Substitutions in an antibody Fv against a bacterial YdcH family protein

The target is a bacterial YdcH family protein: MDMSAADPVRDELLKNNQEFRELVHQHEEHEKRLSELQHLSFPSDEEQLEETALKRQKLAIKDEIYAMMHHAQAGH

The starting Fv, numbered sequentially along each chain, is: VH: QVQLVQSGAEVKKPGASVKVSCKAFGYTFTSYYIHWVRQAPGQGLEWVGWIKPDSGNTNYAQKFQGRVTMTRDTSISTAYMELSRLRSDDTAVYYCARLSVPLISRDIWGQGTMVTVSS VL: DIQMTQSPSSVSASVGDRVTIACRASESVVRFLNWYQQRPGKAPQLLIYAASKLASGVPSRFSGSGSGTDFTLTINSLQPEDFATYYCQQNLLDYMTFGGGTKLEIK

Folding the sequences together gives this model.
Amino acid sequence: MDMSAADPVRDELLKNNQEFRELVHQHEEHEKRLSELQHLSFPSDEEQLEETALKRQKLAIKDEIYAMMHHAQAGH
Amino acid sequence: QVQLVQSGAEVKKPGASVKVSCKAFGYTFTSYYIHWVRQAPGQGLEWVGWIKPDSGNTNYAQKFQGRVTMTRDTSISTAYMELSRLRSDDTAVYYCARLSVPLISRDIWGQGTMVTVSS
Amino acid sequence: DIQMTQSPSSVSASVGDRVTIACRASESVVRFLNWYQQRPGKAPQLLIYAASKLASGVPSRFSGSGSGTDFTLTINSLQPEDFATYYCQQNLLDYMTFGGGTKLEIK
């Protein structure tokens, strides 16, 4: 399942599903914050915990996005 | 619509076990954690653990380690929580919940299952 | 495990009041702190996530603040439907911990 903007299922969900839009937005926010954390040379303990938590959350968000796209493809 | 429907109330004697079911409707069961949270009468919320239905992986609160088992049957979109060696202080409403990490407006809670442990 | 301590355990207030509820974590949870509302006889409902972000449909009179170990839920202009118990909950790690709850009673 591709999350790219070229996927018609994704485009339809972005248009019509507030939950899906929130998931995509949160995925993007997580990616931005992770990029910031991954560029640190000497991250603090707190920053390391944050990175680990964000990675776990990003994976869960990605799974939810794919689940919604698969559900829309299969049964709409 | 998305919902979680739990099995009915149970009355048990100390030392027994109870198994509560939680059936999911309207979403892809295997893509979301199922959490179990209990609440004794007049008390606060207590997290019991979670199960990831696709893998069957679990994580239990330390307090329940060794007494709780969480399972699922993906063919019927149902999660289970079994608590053994029941004591009177296990008397509580047991909730299952789909707690989506970033979109909590999508939190889905079951109606709760009252488990009463008395002699 | 990370322990969450709420204060006060109960508070009485009038419609229109501003109410503040505190939550302290035994270790930093960064901003991975949620607030739940539980009305009598109902399952809990998420109110605030990531310390300060309102869940969908939550009125703007609710706000959350804090990071690290100290967090606050504020209700401005209290309404009758806000009579409930409020719980903080951390999700920094792969387990959850709830605070003991704060019961809000309307005078």

All structures and binding changes here are computational predictions, not measurements.

Round 1 scores light-chain L93→Q, in CDR-L3, and the predicted verdict is beneficial. Both residues hydrogen-bond to target R56 through the backbone. Elsewhere in the light chain, S28 now packs against target E46 and D94 against target R56, while V30 loses its contact with target E46 and Y49 its hydrogen bond to target Q26. The gain may come from this resettling, since position 93's own contact doesn't explain it. Q93 goes into the working design.

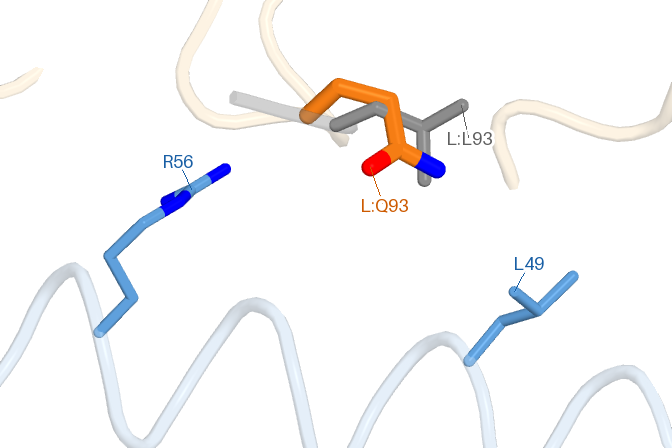
Light-chain L93→Q beside target L49 and R56, with the old side chain gray, the new one orange and target residues blue. The close-ups each come from a single predicted structure, whose polar contacts are dashed; a bond that most other predictions lack is treated as absent in the text.

A quick pass on light-chain F32→P, in CDR-L1, predicts much weaker binding. The phenylalanine lies against target E50, A53, L54 and Q57, spanning neighboring helical turns. With proline, the model can't place the complex reliably. Losing that broad ring is a likely cause, and proline may also distort the loop.

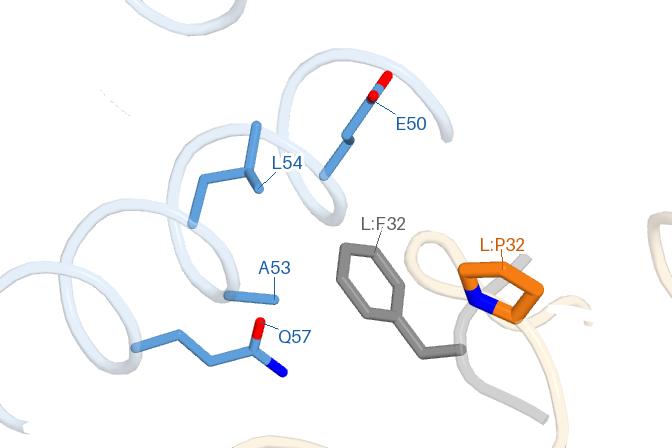
Light-chain F32→P laid onto the earlier design's pose, with target E50, A53, L54 and Q57.

For light-chain F32→R, we'd expect binding to be far weaker than the working design's. Arginine could in principle pair with target E50, but no dependable binding mode emerges. A flexible, charged side chain is probably a poor replacement for a ring covering the nonpolar target residues A53 and L54.

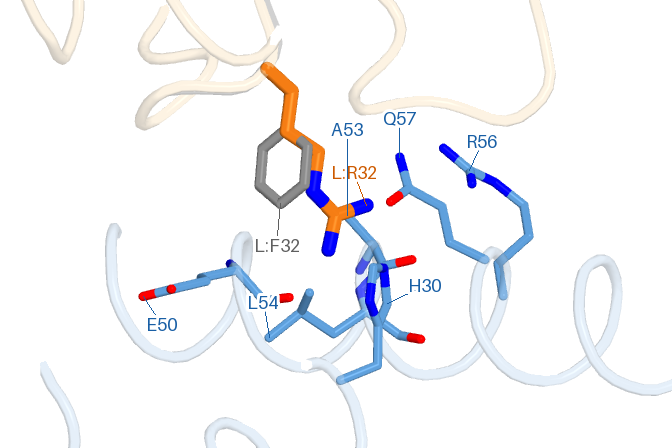
Light-chain F32→R overlaid on the earlier pose, near target E50, A53, L54 and Q57.

Round 4 scores light-chain V30→R, also in CDR-L1, and the computed verdict is strongly detrimental. The valine rests against target E50, while the arginine variant's placement is too uncertain to read contacts from. My inference is that this spot suits compact packing, and a nearby glutamate isn't enough to make a long cation fit.

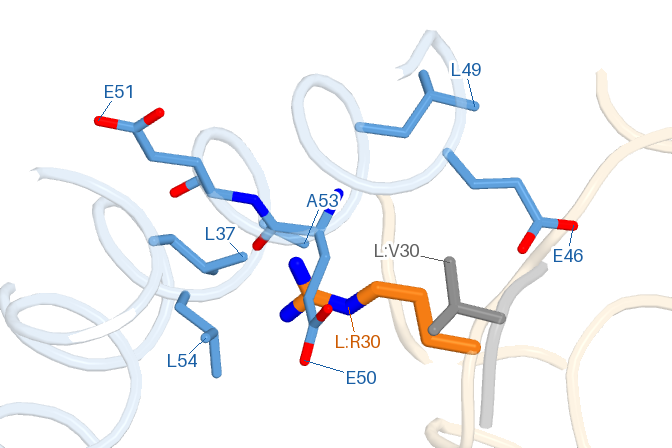
Light-chain V30→R on the earlier pose, with target residues including E46, L49 and E50.

A look at heavy-chain V101→R, in CDR-H3, suggests it hurts predicted binding. Valine packs against target Q57 and A60, and arginine trades those contacts for a salt bridge to target E64. The ion pair apparently doesn't repay the lost packing and the cost of stripping water from the charges.

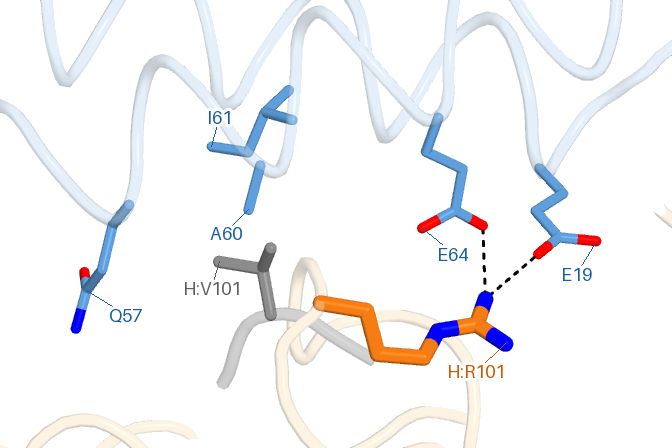
Heavy-chain V101→R with target Q57, A60, I61 and E64.

With heavy-chain S31→R, in CDR-H1, expected binding falls far below the working design's. The serine only grazes target E64, A67 and M68, and the variant gives no trustworthy arrangement. Losing such light contacts doesn't explain so large a drop, though arginine may simply need more room than there is.

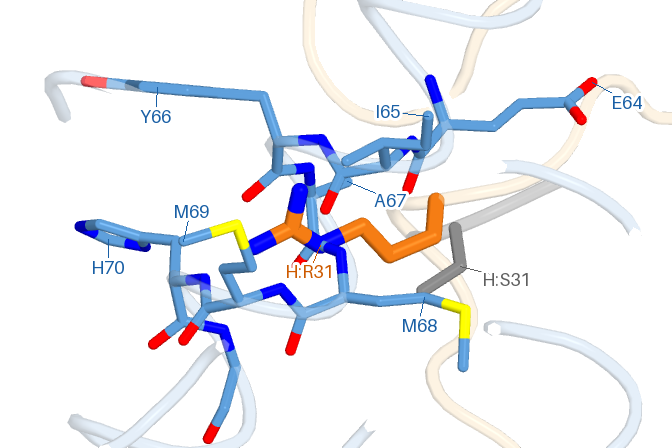
Heavy-chain S31→R superimposed on the earlier pose, near target E64, A67, M68 and H71.

Round 7 scores heavy-chain S100→F, in CDR-H3, and the prediction is heavily detrimental. Serine hydrogen-bonds to target E64, which a phenylalanine side chain cannot do. The variant's geometry is uncertain, but replacing a carboxylate's polar partner with a bulky ring plausibly both removes the bond and crowds the site.

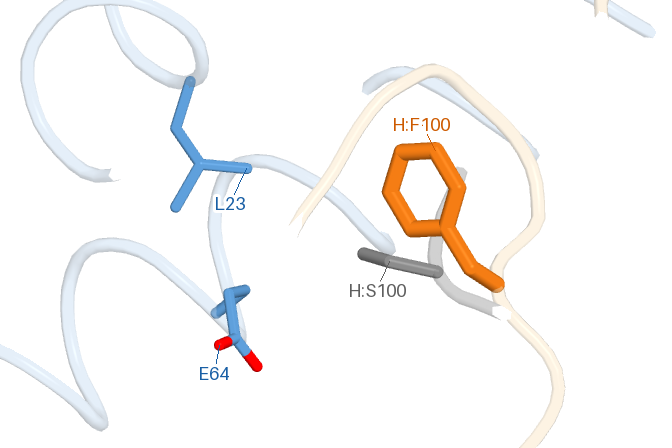
Heavy-chain S100→F with target L23 and E64.

A quick pass on heavy-chain V101→K predicts weaker binding. Valine's packing on target Q57 and A60 has no identifiable replacement, because the model doesn't settle on a structure. Together with the arginine result, this suggests that a long, positive side chain is a poor match here despite target E64 being close.

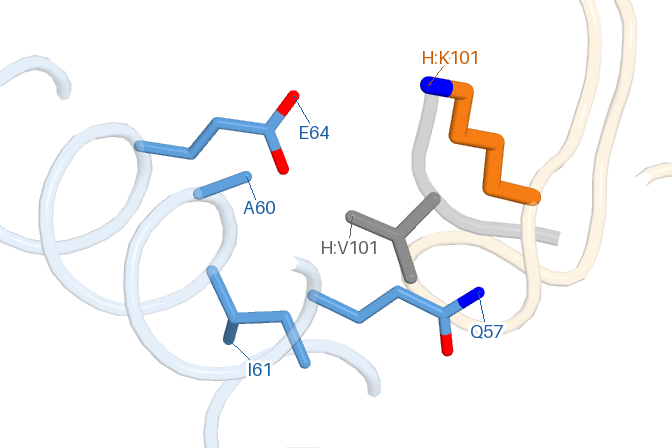
Heavy-chain V101→K with target Q57, A60, I61 and E64.

For light-chain F32→N, we'd expect much weaker binding than the working design's. Asparagine is small and polar, so it probably can't cover the target stretch from E50 to Q57 as the ring does. The model offers no reliable picture of what it touches instead.

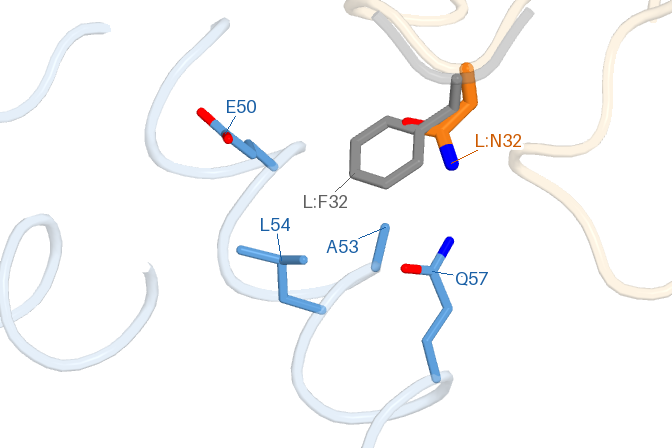
Light-chain F32→N with target E50, A53, L54 and Q57.

Round 10 scores heavy-chain V101→N, and the modelled verdict is detrimental. Where valine meets target Q57 and A60, asparagine's contacts can't be assigned with confidence. It is close to valine in size, so length alone seems not to be the problem. Arginine, lysine and asparagine all bring polar groups to a position that appears to prefer nonpolar packing.

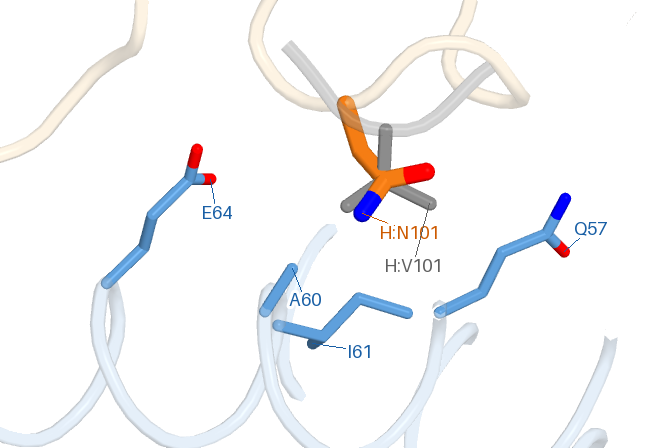
Heavy-chain V101→N with target Q57, A60, I61 and E64.

Checking light-chain F32→I points to a large loss in predicted binding. Isoleucine keeps the position hydrophobic, yet the complex is again poorly defined. Since proline, arginine and asparagine also fare badly, the target patch of E50, A53, L54 and Q57 seems to need the ring's broad, flat shape as well as its nonpolar character.

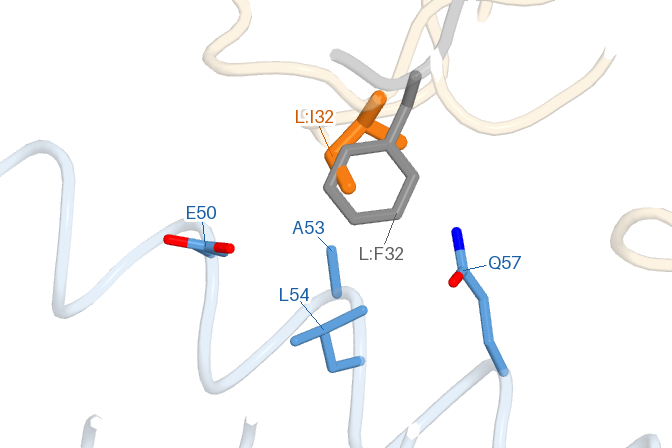
Light-chain F32→I with target E50, A53, L54 and Q57.

For light-chain L92→D, in CDR-L3, the expectation is far weaker binding than the working design's. Leucine leans on target L49 and makes a backbone hydrogen bond to target R56. Aspartate could in principle keep that bond, but the variant has no convincing docked structure. Putting a charge in place of leucine-to-leucine packing is the likely cost.

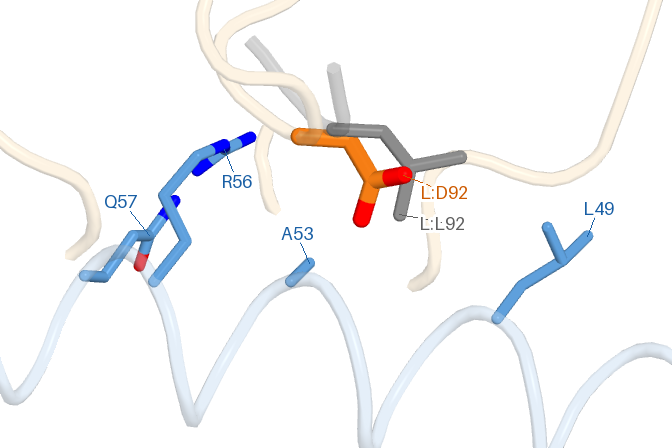
Light-chain L92→D laid onto the earlier pose, with target L49, A53, R56 and Q57.

Round 13 scores light-chain D94→L, in the same loop, and the predicted verdict is severely detrimental. Aspartate packs against target R56, while leucine leaves the binding mode unresolved. No salt bridge is modelled for the aspartate, but its negative charge may still complement the arginine in a way leucine cannot.

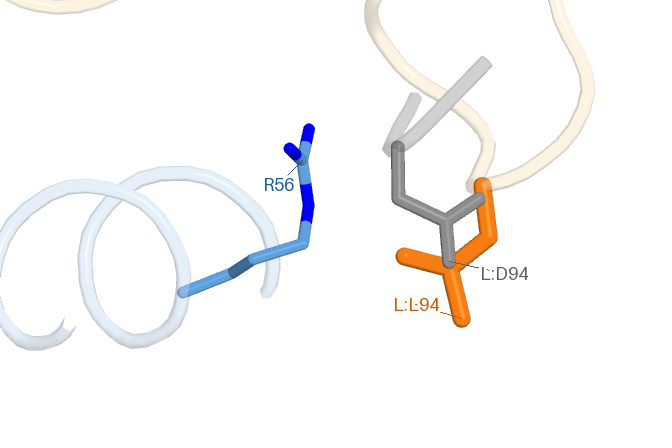
Light-chain D94→L with target R56.

A quick pass on heavy-chain K52→F, in CDR-H2, predicts much stronger binding. Lysine's salt bridge to target D63 gives way to a ring packed across target D63, E64 and A67. Heavy-chain Y32 also gains packing on target M68, and heavy-chain D54 on target A67. Broad contact with the helix seems to be worth more here than the ion pair. F52 joins Q93 in the working design.

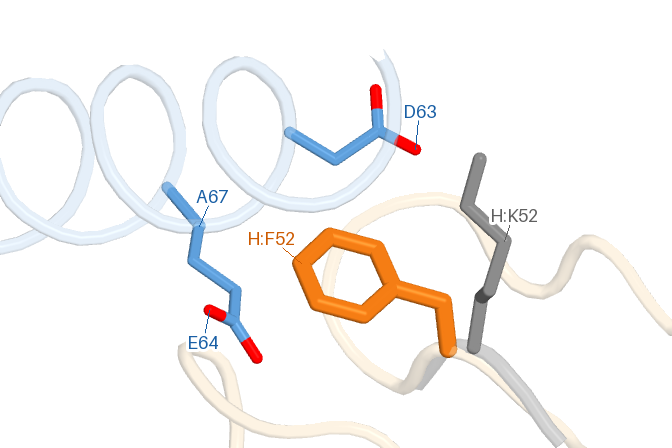
Heavy-chain K52→F with target D63, E64 and A67.

For heavy-chain V101→P, we'd expect binding about on par with the working design's. Valine at this stage packs against target Q57, whereas proline packs against target Q26. Both are compact and nonpolar, which may be why proline is tolerated where the polar replacements were not, although those were tried before heavy-chain F52 came in. The working design keeps valine.

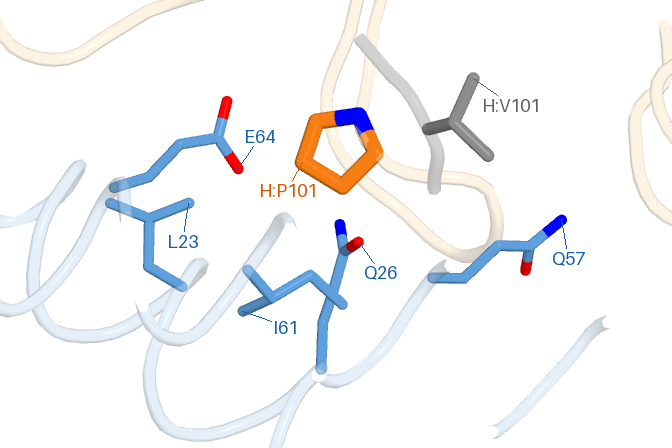
Heavy-chain V101→P with target L23, Q26, Q57, I61 and E64.

Round 16 scores heavy-chain Y32→F, in CDR-H1, and the computed verdict is beneficial. Tyrosine hydrogen-bonds to target E19 and packs against target M68. Phenylalanine gives up the hydrogen bond, keeps the M68 contact, and packs against target E19 and L23. Dropping the hydroxyl probably lets the ring sit more comfortably beside the leucine and methionine. The substitution is kept.

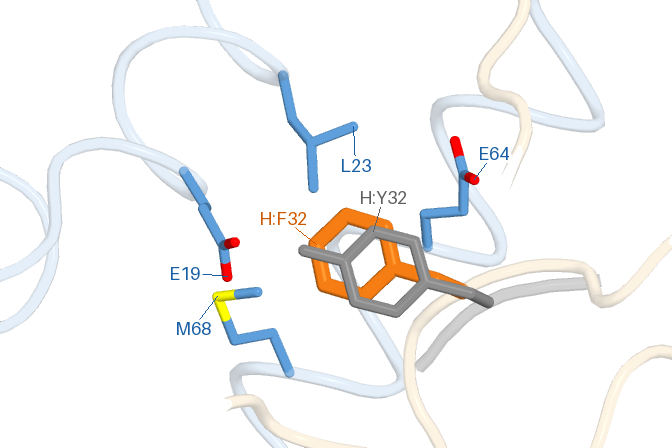
Heavy-chain Y32→F with target E19, L23, E64 and M68.

The best design overall combines light-chain L93→Q with heavy-chain Y32→F/K52→F. It has a confidently modelled interface and is predicted to bind far better than the start.

Its sequence is: VH: QVQLVQSGAEVKKPGASVKVSCKAFGYTFTSFYIHWVRQAPGQGLEWVGWIFPDSGNTNYAQKFQGRVTMTRDTSISTAYMELSRLRSDDTAVYYCARLSVPLISRDIWGQGTMVTVSS VL: DIQMTQSPSSVSASVGDRVTIACRASESVVRFLNWYQQRPGKAPQLLIYAASKLASGVPSRFSGSGSGTDFTLTINSLQPEDFATYYCQQNLQDYMTFGGGTKLEIK

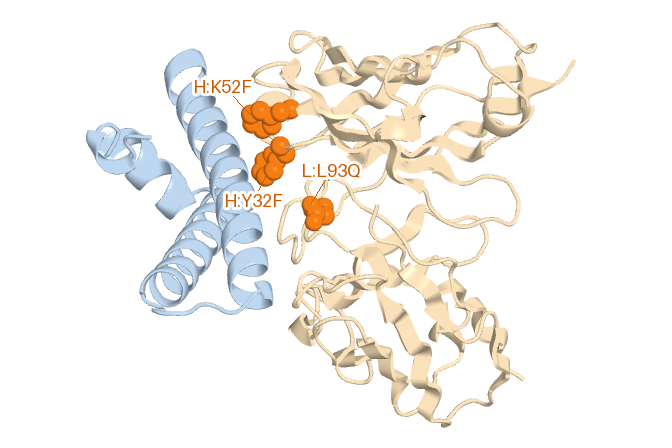
The whole final complex, with the target pale blue, the binder pale orange, and light-chain Q93 and heavy-chain F32 and F52 as orange spheres.

On this target, the predictions favor aromatic rings laid against the helices. Light-chain F32 covers target E50, A53, L54 and Q57, heavy-chain F52 covers target D63, E64 and A67, and heavy-chain F32 meets target E19, L23 and M68. Around those rings they favor aliphatic packing, with light-chain V30 and L92 near target L49 and a compact nonpolar residue, valine or proline, at heavy-chain 101.

The favored polar residues are a small serine at heavy-chain 31 and 100, and aspartate at light-chain 94 beside target R56. That arginine also takes backbone hydrogen bonds from light-chain 92 and 93, with glutamine preferred over leucine at 93. The final model adds support from heavy-chain Y33, R98 and S105, which bond to target D63, E19 and E22 respectively, and from light-chain S28 at target E46, though none of these positions was varied.

The main thing the predictions discourage is adding positive charge just because the site is rich in acidic residues. Every arginine or lysine introduced lowers predicted binding, even the one that forms a salt bridge, and the largest gain comes from replacing a lysine. They also argue against giving up the light-chain F32 ring, making the aliphatic positions polar, or putting large hydrophobic side chains at heavy-chain 100 or light-chain 94.